On this target, greasy and charged surfaces sit side by side. An exposed strand offers tyrosine, isoleucine, valine and phenylalanine, which favour water-shy partners. Arginines lie close by, and they favour acidic ones. A loop and a helix beside the strand add polar groups that want hydrogen bonds. How can one small binding surface satisfy all of these at once?

The target is a family 2 glycosyltransferase protein from bacteria, and the sequence shown may be only one of its domains. The binder is a nanobody, a single antibody domain that grips mainly with three loops, CDR1, CDR2 and CDR3. Everything here, structures and binding outcomes alike, is computed; nothing has been measured. Residues are numbered sequentially along each chain.

Target sequence: MNSQTVSVIIPCYNAERFLAEAIESALGQSIAATEIIVVDDGSTDQTRAIVARYPQVKYIYQSRQGVSAARNYGLQVSCGEYIVFFRPR
Starting nanobody, the first parent: QVQLVESGGGLVQAGGSLRLSCAASRRDDDIDIMAWFRQAPGKEREFVAKIIFVNNITTYGDSVKGRFTISRDNAEYLVYLQMDSLKPEDTAVYYCAASEVIRRGYKESEYAYWGQGTQVTVSS

A model of the two together, with the target as the first chain:
Amino acid sequence: MNSQTVSVIIPCYNAERFLAEAIESALGQSIAATEIIVVDDGSTDQTRAIVARYPQVKYIYQSRQGVSAARNYGLQVSCGEYIVFFRPR
Amino acid sequence: QVQLVESGGGLVQAGGSLRLSCAASRRDDDIDIMAWFRQAPGKEREFVAKIIFVNNITTYGDSVKGRFTISRDNAEYLVYLQMDSLKPEDTAVYYCAASEVIRRGYKESEYAYWGQGTQVTVSS
Repeated sequence: MNSQTVSVIIPCYNAERFLAEAIESALGQSIAATEIIVVDDGSTDQTRAIVARYPQVKYIYQSRQGVSAARNYGLQVSCGEYIVFFRPR
Repeated sequence: QVQLVESGGGLVQAGGSLRLSCAASRRDDDIDIMAWFRQAPGKEREFVAKIIFVNNITTYGDSVKGRFTISRDNAEYLVYLQMDSLKPEDTAVYYCAASEVIRRGYKESEYAYWGQGTQVTVSS
């Protein structure tokens, strides 16, 4: 993979209803080597199961600490030169 | 679109201090990084400092390291540049810049939004 890429960080908490759309949006917009990282902020719904459908997406988990902590965790593990935080509308 | 307004510039004697402020519009919380650049007459725009909002990590240009401090007020969407031990060489128009994308580099071309600038003049 090209290390000079865009990392898209998707923080989520109980996101079973929107997460597939968010992941597919990130996948559809990237032609260059793009890293997609879902940061699960302590979900108790089907969020993890939805991410499992996308083997190319990196999944990381933290206990509930809020969106800023989740974004920071995603940033810390990201490798891209450019980092984008996904925001649902 | 984000609007940026700088303030706090002025005339100061060498060795003095100034604090610049940059206010970003509160349209939303899409801005993830803000920076200060400066441009002296006849020179290229130069990186001064940046701050990443998610973790408040700061980075400084070599010529200002140890003398300038960038900080922000989370509650007000305000970014400050505290400039201490000012030198005549710090005389420039100072620009606030912002982006919705975090960049690990220092290039001005990587920032989407710019203020109009505020003049800082350091007399010897």

In the starting model, CDR1 brings D30 and D32 to the target's R87, CDR2 lays V54 and N55 near R71 and N72, and CDR3 runs along the strand from Y82 to F85. Each trial changes one binder residue in the parent, meaning the best design so far.

Is complex formation with the target predicted to be favoured or disfavoured by I52E? Strongly disfavoured, so the parent stays. I52 sits in CDR2, where it only grazes the target's L75. With E52 the model no longer settles on a pose that can be trusted, so there are no new contacts to compare. A likely reason is that a charged side chain suits the neighbourhood of a leucine poorly.

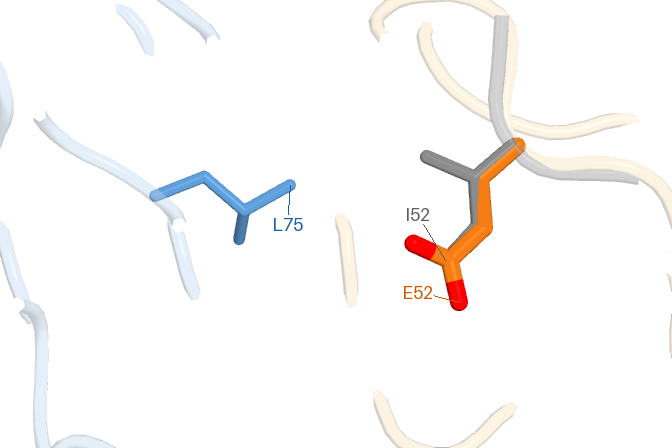
I52E laid onto the earlier design's pose, with the old side chain in gray, the new one in orange and the target's L75 in blue. Dashes in these pictures mark polar contacts in a single prediction; the text follows the consensus of the predictions, so the two can differ.

Does the V101I variant bind the target more tightly than the parent does, by prediction? No, about as tightly, and the parent is kept. V101 is a CDR3 residue resting against the target's Y82 and V84. I101 rests against the same two residues. Both side chains are hydrophobic, and the slightly larger one seems to find nothing extra to hold.

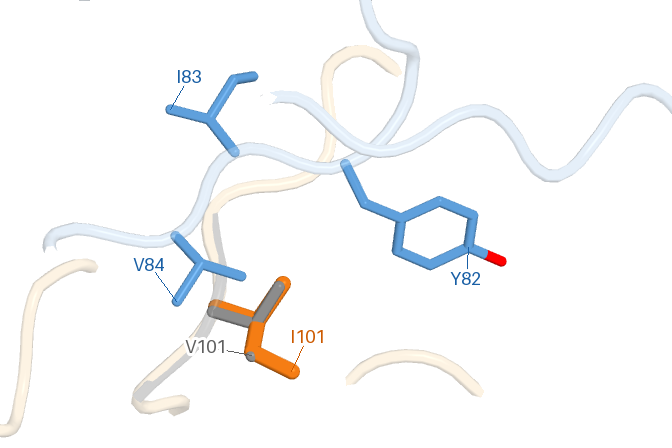
V101I in close-up, with the target's Y82, I83 and V84.

How would you classify the predicted effect of D32T on interface affinity: enhancing, neutral or detrimental? Detrimental, and severely so; the parent stands. In CDR1, D32 does two jobs, forming a salt bridge with the target's R87 and lying against F85. T32 leaves the model without a dependable pose. Threonine carries no charge, so it cannot replace the salt bridge, which probably accounts for at least part of the loss.

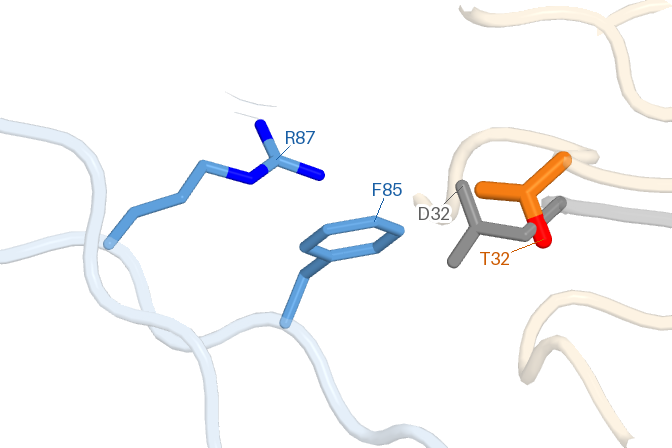
D32T in close-up, with the target's F85 and R87.

What is predicted to happen to affinity for the target when R103E is introduced into the binder? Affinity falls a long way, and the parent does not change. R103, in CDR3, lies against the target's Y82. Once E103 takes its place, the predicted complex loses its definition. The mutation turns a positive charge into a negative one, and the target's own acidic E81 is next to Y82, so repulsion is a plausible cause.

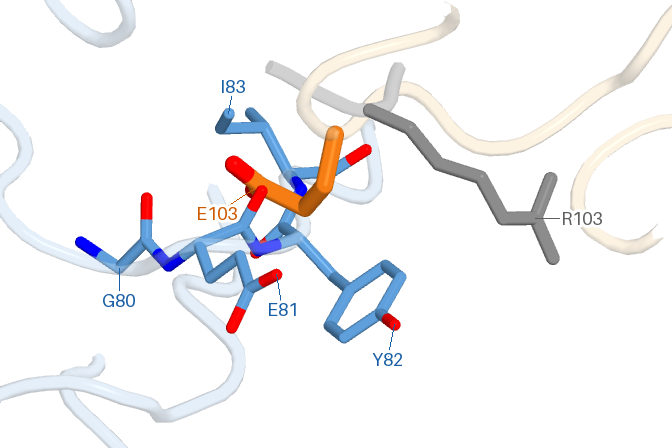
R103E laid onto the earlier design's pose, with the target's G80, E81, Y82 and I83.

Is complex formation predicted to be favoured or disfavoured by I102S? Disfavoured, by a large margin, so the parent is retained. I102 is at the heart of CDR3. Its backbone hydrogen-bonds with the backbone of the target's I83, while its side chain nestles against I83 and F85. With S102, no reliable pose emerges. Serine is small and polar, and presumably gives those hydrophobic neighbours too little to hold.

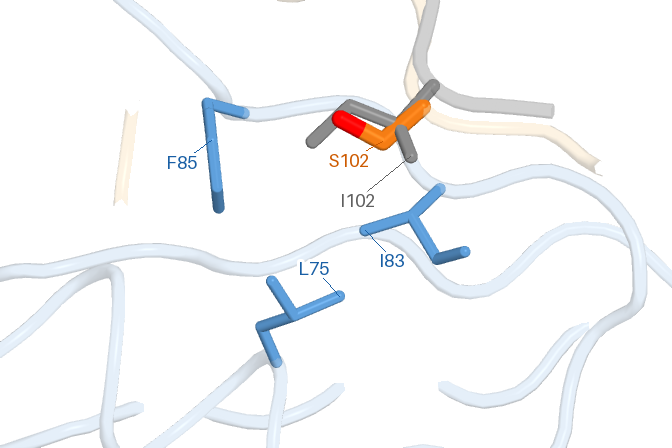
I102S laid onto the earlier design's pose, with the target's L75, I83 and F85.

Does the D29L variant bind the target more tightly than the parent, according to the model? No, roughly as tightly, and the parent carries on. D29, in CDR1, reaches R87 through a hydrogen bond from its backbone. L29 keeps no lasting contact with the target, yet the prediction hardly moves. That backbone bond therefore seems to contribute little, and the aspartate side chain was not recorded as touching the target at all.

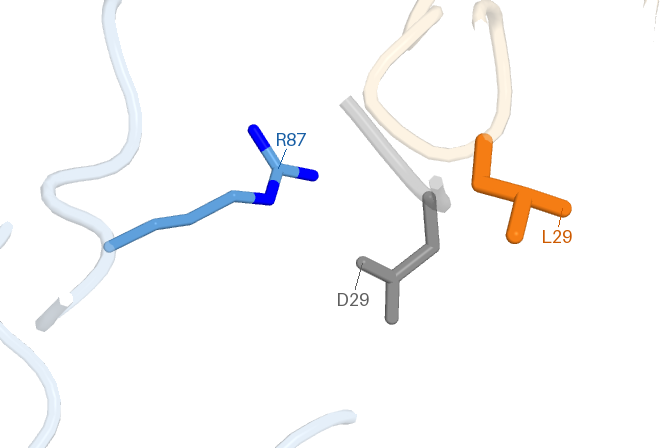
D29L in close-up, with the target's R87.

Enhancing, neutral or detrimental: which describes the predicted effect of D30Q on interface affinity? Detrimental, a clear loss though not among the severest, and the parent remains. D30 is the CDR1 neighbour of D29, and its side chain forms a salt bridge with the target's R87. Q30 only brushes that arginine. Glutamine is polar but uncharged, so the likely cost is the lost attraction between opposite charges.

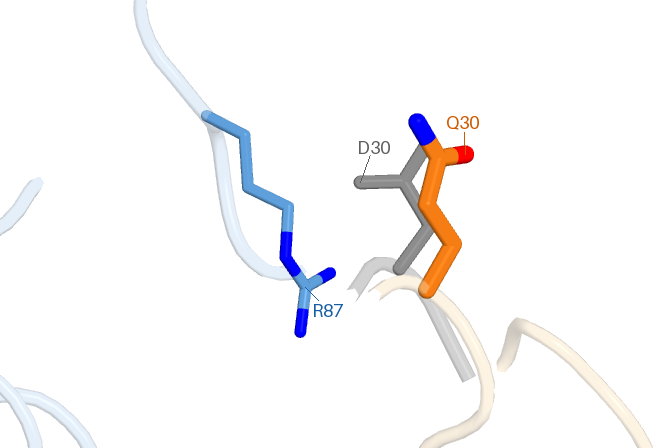
D30Q in close-up, with the target's R87.

What does the model expect of affinity for the target when I102L goes into the binder? It falls steeply, and the parent is unchanged. I102 is the CDR3 residue held by I83 and F85. L102 is just as greasy and about the same size, yet the modelled complex becomes unreliable. Hydrophobicity alone is evidently not enough here; the side chain's shape may matter too.

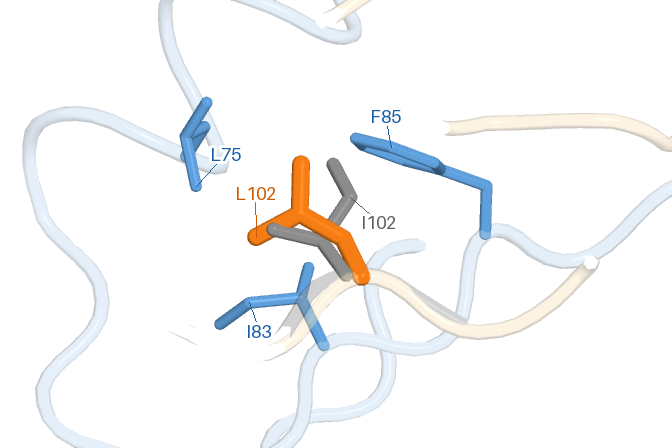
I102L in close-up, with the target's L75, I83 and F85.

Is complex formation predicted to be favoured or disfavoured by T58A? Favoured, by a clear margin, so T58A is carried forward and the design with A58 becomes the parent. The contacts do not explain why. T58 lies towards the end of CDR2 and makes no lasting contact with the target, and neither does A58. The model even loses the salt bridge between D30 and R87. The gain is best noted without a cause.

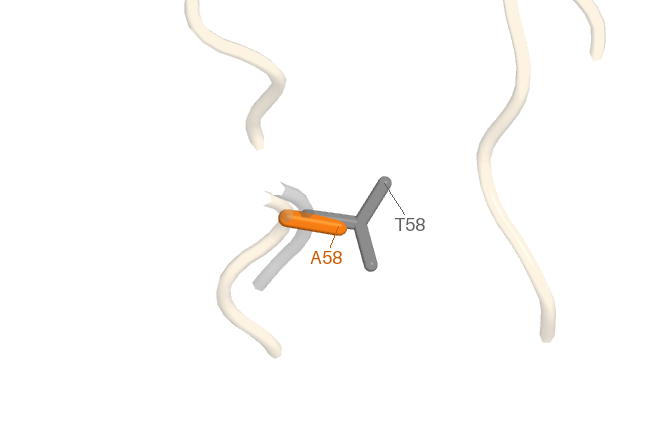
T58A in close-up, where no target residue is close enough to be drawn.

Now that A58 is in the parent, does adding V101I give a variant predicted to bind the target more tightly? No, less tightly, and the parent is kept. As before, V101 and I101 both rest against the target's Y82 and V84. D30 even regains its salt bridge with R87 in this model. The listed contacts look no poorer, so they do not account for the loss. Across both backgrounds, the larger side chain brings no predicted benefit.

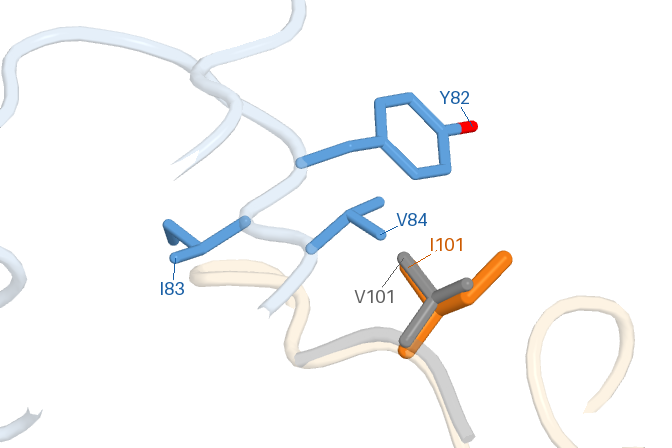
V101I in the parent carrying A58, with the target's Y82, I83 and V84.

How is D30S predicted to affect interface affinity: enhancing, neutral or detrimental? Detrimental, a plain loss, and the parent stays. In this parent, D30 is modelled in a salt bridge with the target's R89 instead of R87. S30 merely grazes R87, and E110 in CDR3 also lets go of Y82. Serine, like glutamine at this position, has no charge to offer an arginine, which is the probable weakness of both.

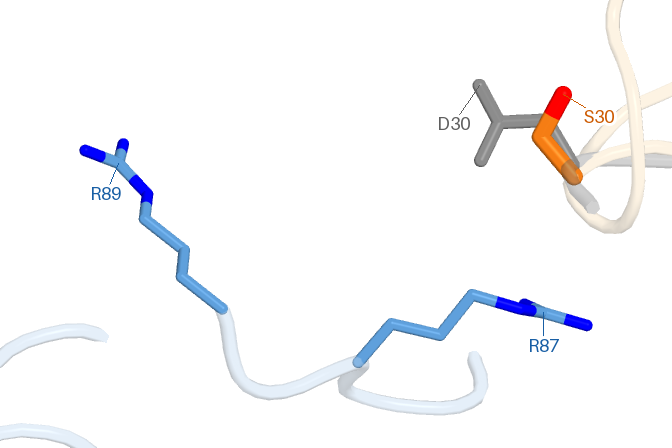
D30S in close-up, with the target's R87 and R89.

What is predicted to happen to affinity for the target when R103S is introduced? Affinity rises by a large margin, so the mutation is carried forward, and the parent now holds both A58 and S103. The CDR3 side chain shrinks and loses its positive charge, yet S103 still lies against Y82, as R103 did. Elsewhere, D30 is again in a salt bridge with R87. Perhaps the smaller residue lets the surfaces settle together better, but the contacts cannot prove it.

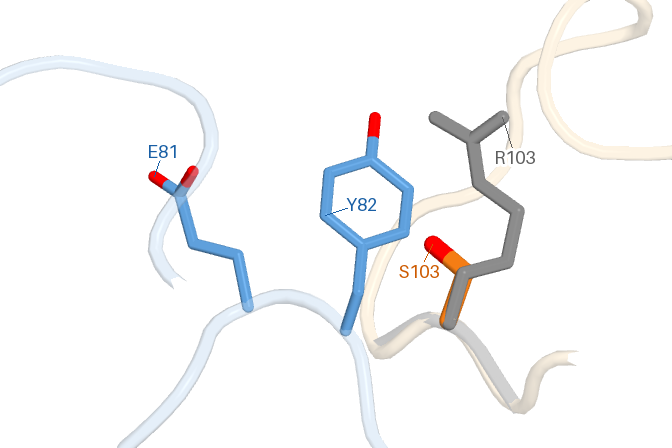
R103S in close-up, with the target's E81 and Y82.

Is complex formation predicted to be favoured or disfavoured by N55R? Disfavoured, heavily, and the parent is retained. N55, in CDR2, both hydrogen-bonds to the target's N72 and lies against it. R55 still touches N72 but gives up the hydrogen bond. A new one, from the backbone of V54 to S68, does not rescue the prediction. The extra positive charge may also be unwelcome, since the target's R71 is right beside N72.

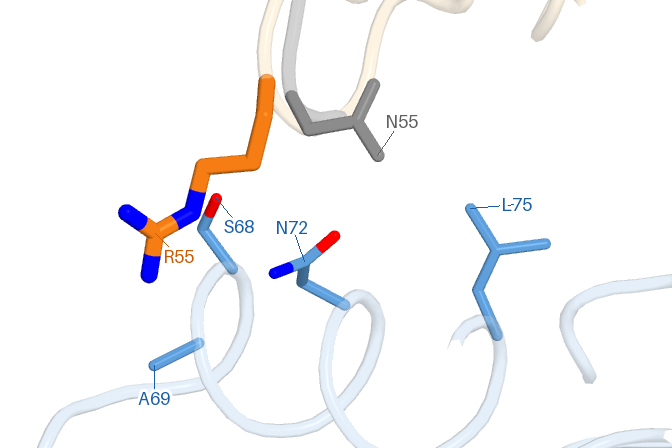
N55R in close-up, with the target's S68, A69, N72 and L75.

Does the V54F variant bind the target more tightly than the parent, as modelled? No, far less tightly, so the parent holds. V54 is the CDR2 residue that touches S68, R71, N72 and F85. F54 keeps the last three but loses S68, and in CDR3 R104 comes away from I83. An aromatic ring might be expected to suit F85, but it is much bulkier than valine, and this spot probably has little room for it.

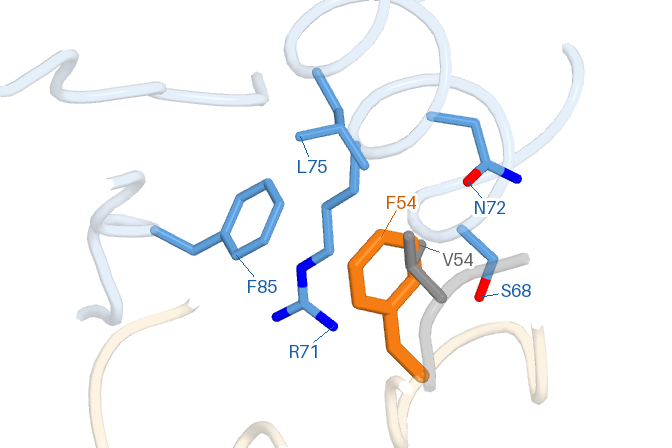
V54F in close-up, with the target's S68, R71, N72, L75 and F85.

Would you call the predicted effect of I52Q on interface affinity enhancing, neutral or detrimental? Detrimental, with a large loss, and the parent does not move. Like I52, Q52 makes only slight contact with the target's L75, so the contact list hardly changes. What does change is polarity. Glutamine has no charge, yet it fares very badly, as glutamate did, which suggests that this CDR2 position needs a hydrophobic side chain.

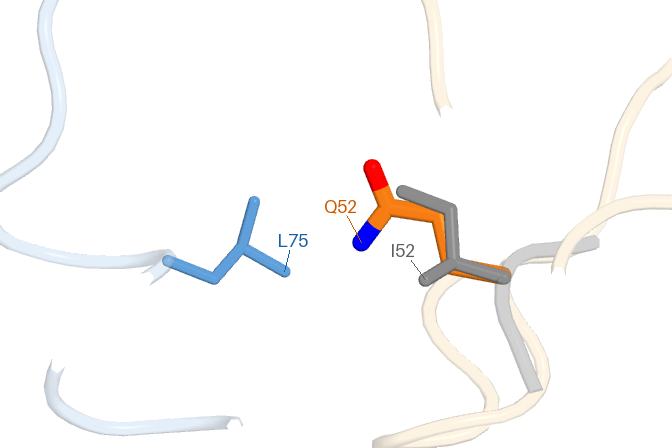
I52Q in close-up, with the target's L75.

What is affinity for the target predicted to do when I102V is introduced? It falls, clearly but less drastically than with serine or leucine, and the parent stays. V102 keeps the backbone pairing with I83 and still lies against that residue, but it no longer reaches F85. V54 also loses its touch on S68. Valine is smaller than isoleucine by one carbon, and that missing reach probably explains part of the loss.

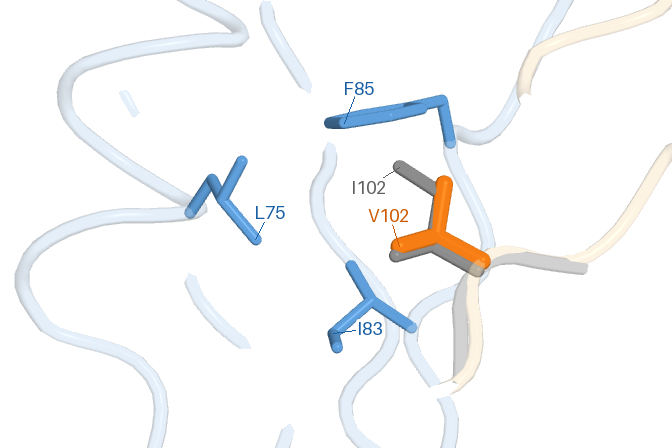
I102V in close-up, with the target's L75, I83 and F85.

Is complex formation predicted to be favoured or disfavoured by E110P? Disfavoured, very strongly, and the parent remains. E110 lies late in CDR3 and has only a faint contact with the target's Y82, too little to explain such a drop. With P110 the model finds no pose it can stand behind. Proline stiffens the backbone, so the loop may be unable to keep its shape, though the contacts cannot confirm this.

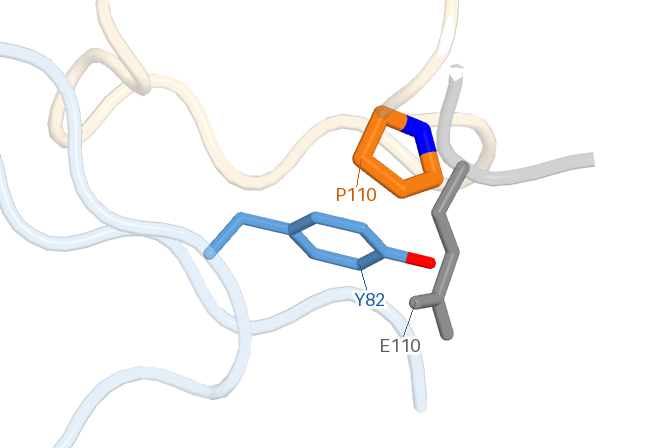
E110P laid onto the earlier design's pose, with the target's Y82.

Does the S103E variant bind the target more tightly than the parent, by prediction? No, far less tightly, and the parent is kept. S103 lies against Y82; with E103 the predicted arrangement falls apart, just as it did when glutamate replaced arginine here. Arginine and serine both give a usable pose, so the negative charge, close to the target's E81, remains the likeliest culprit.

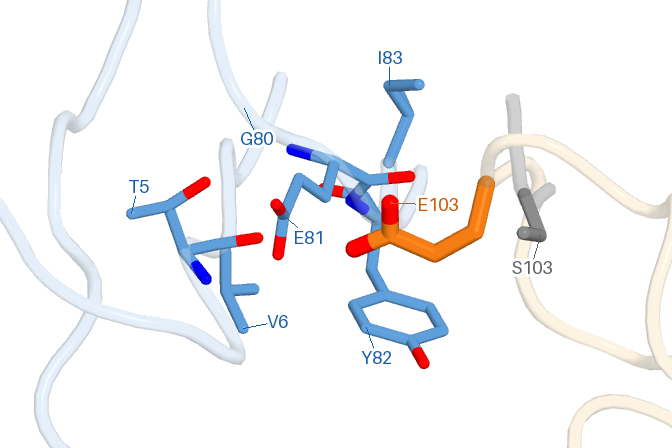
S103E laid onto the earlier design's pose, with the target's T5, V6, G80, E81, Y82 and I83.

The best design overall is therefore the parent carrying T58A and R103S, predicted to bind far more tightly than the starting nanobody and modelled with a confident interface.

Final nanobody: QVQLVESGGGLVQAGGSLRLSCAASRRDDDIDIMAWFRQAPGKEREFVAKIIFVNNIATYGDSVKGRFTISRDNAEYLVYLQMDSLKPEDTAVYYCAASEVISRGYKESEYAYWGQGTQVTVSS

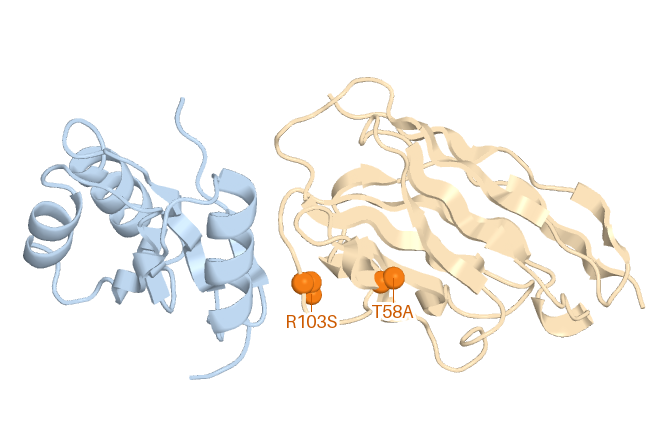
The whole final complex, with the target in pale blue, the binder in pale orange and the side chains that differ from the start as orange spheres.

What does this target want from a binder? At its arginine edge, the predictions favour acidic side chains. D30 and D32 both pair with R87, and uncharged replacements lose out at either position. Next door, D29 looks far less critical, since leucine there changes little.

Along the strand, the predictions favour a close hydrophobic fit. I102 is the most demanding position: serine, leucine and valine all do worse, so the residue should be greasy and also the right size and shape. V101 is comfortable as valine, and isoleucine never improves on it. At 103, beside Y82, a small uncharged serine is preferred to arginine, while glutamate is best avoided. R104 was never varied, but its side chain hydrogen-bonds to S78 and to the backbone of G80, which is a good reason to leave it alone.

On the helix side, the predictions favour a hydrophobic residue at 52, compact V54, and N55 with its hydrogen bond to N72. Polar residues at 52, a bulky ring at 54 and arginine at 55 are all costly. Proline at 110 is also best avoided.

T58A leaves a last, humbler lesson: a mutation can improve the prediction without touching the target, and its reason may stay unknown.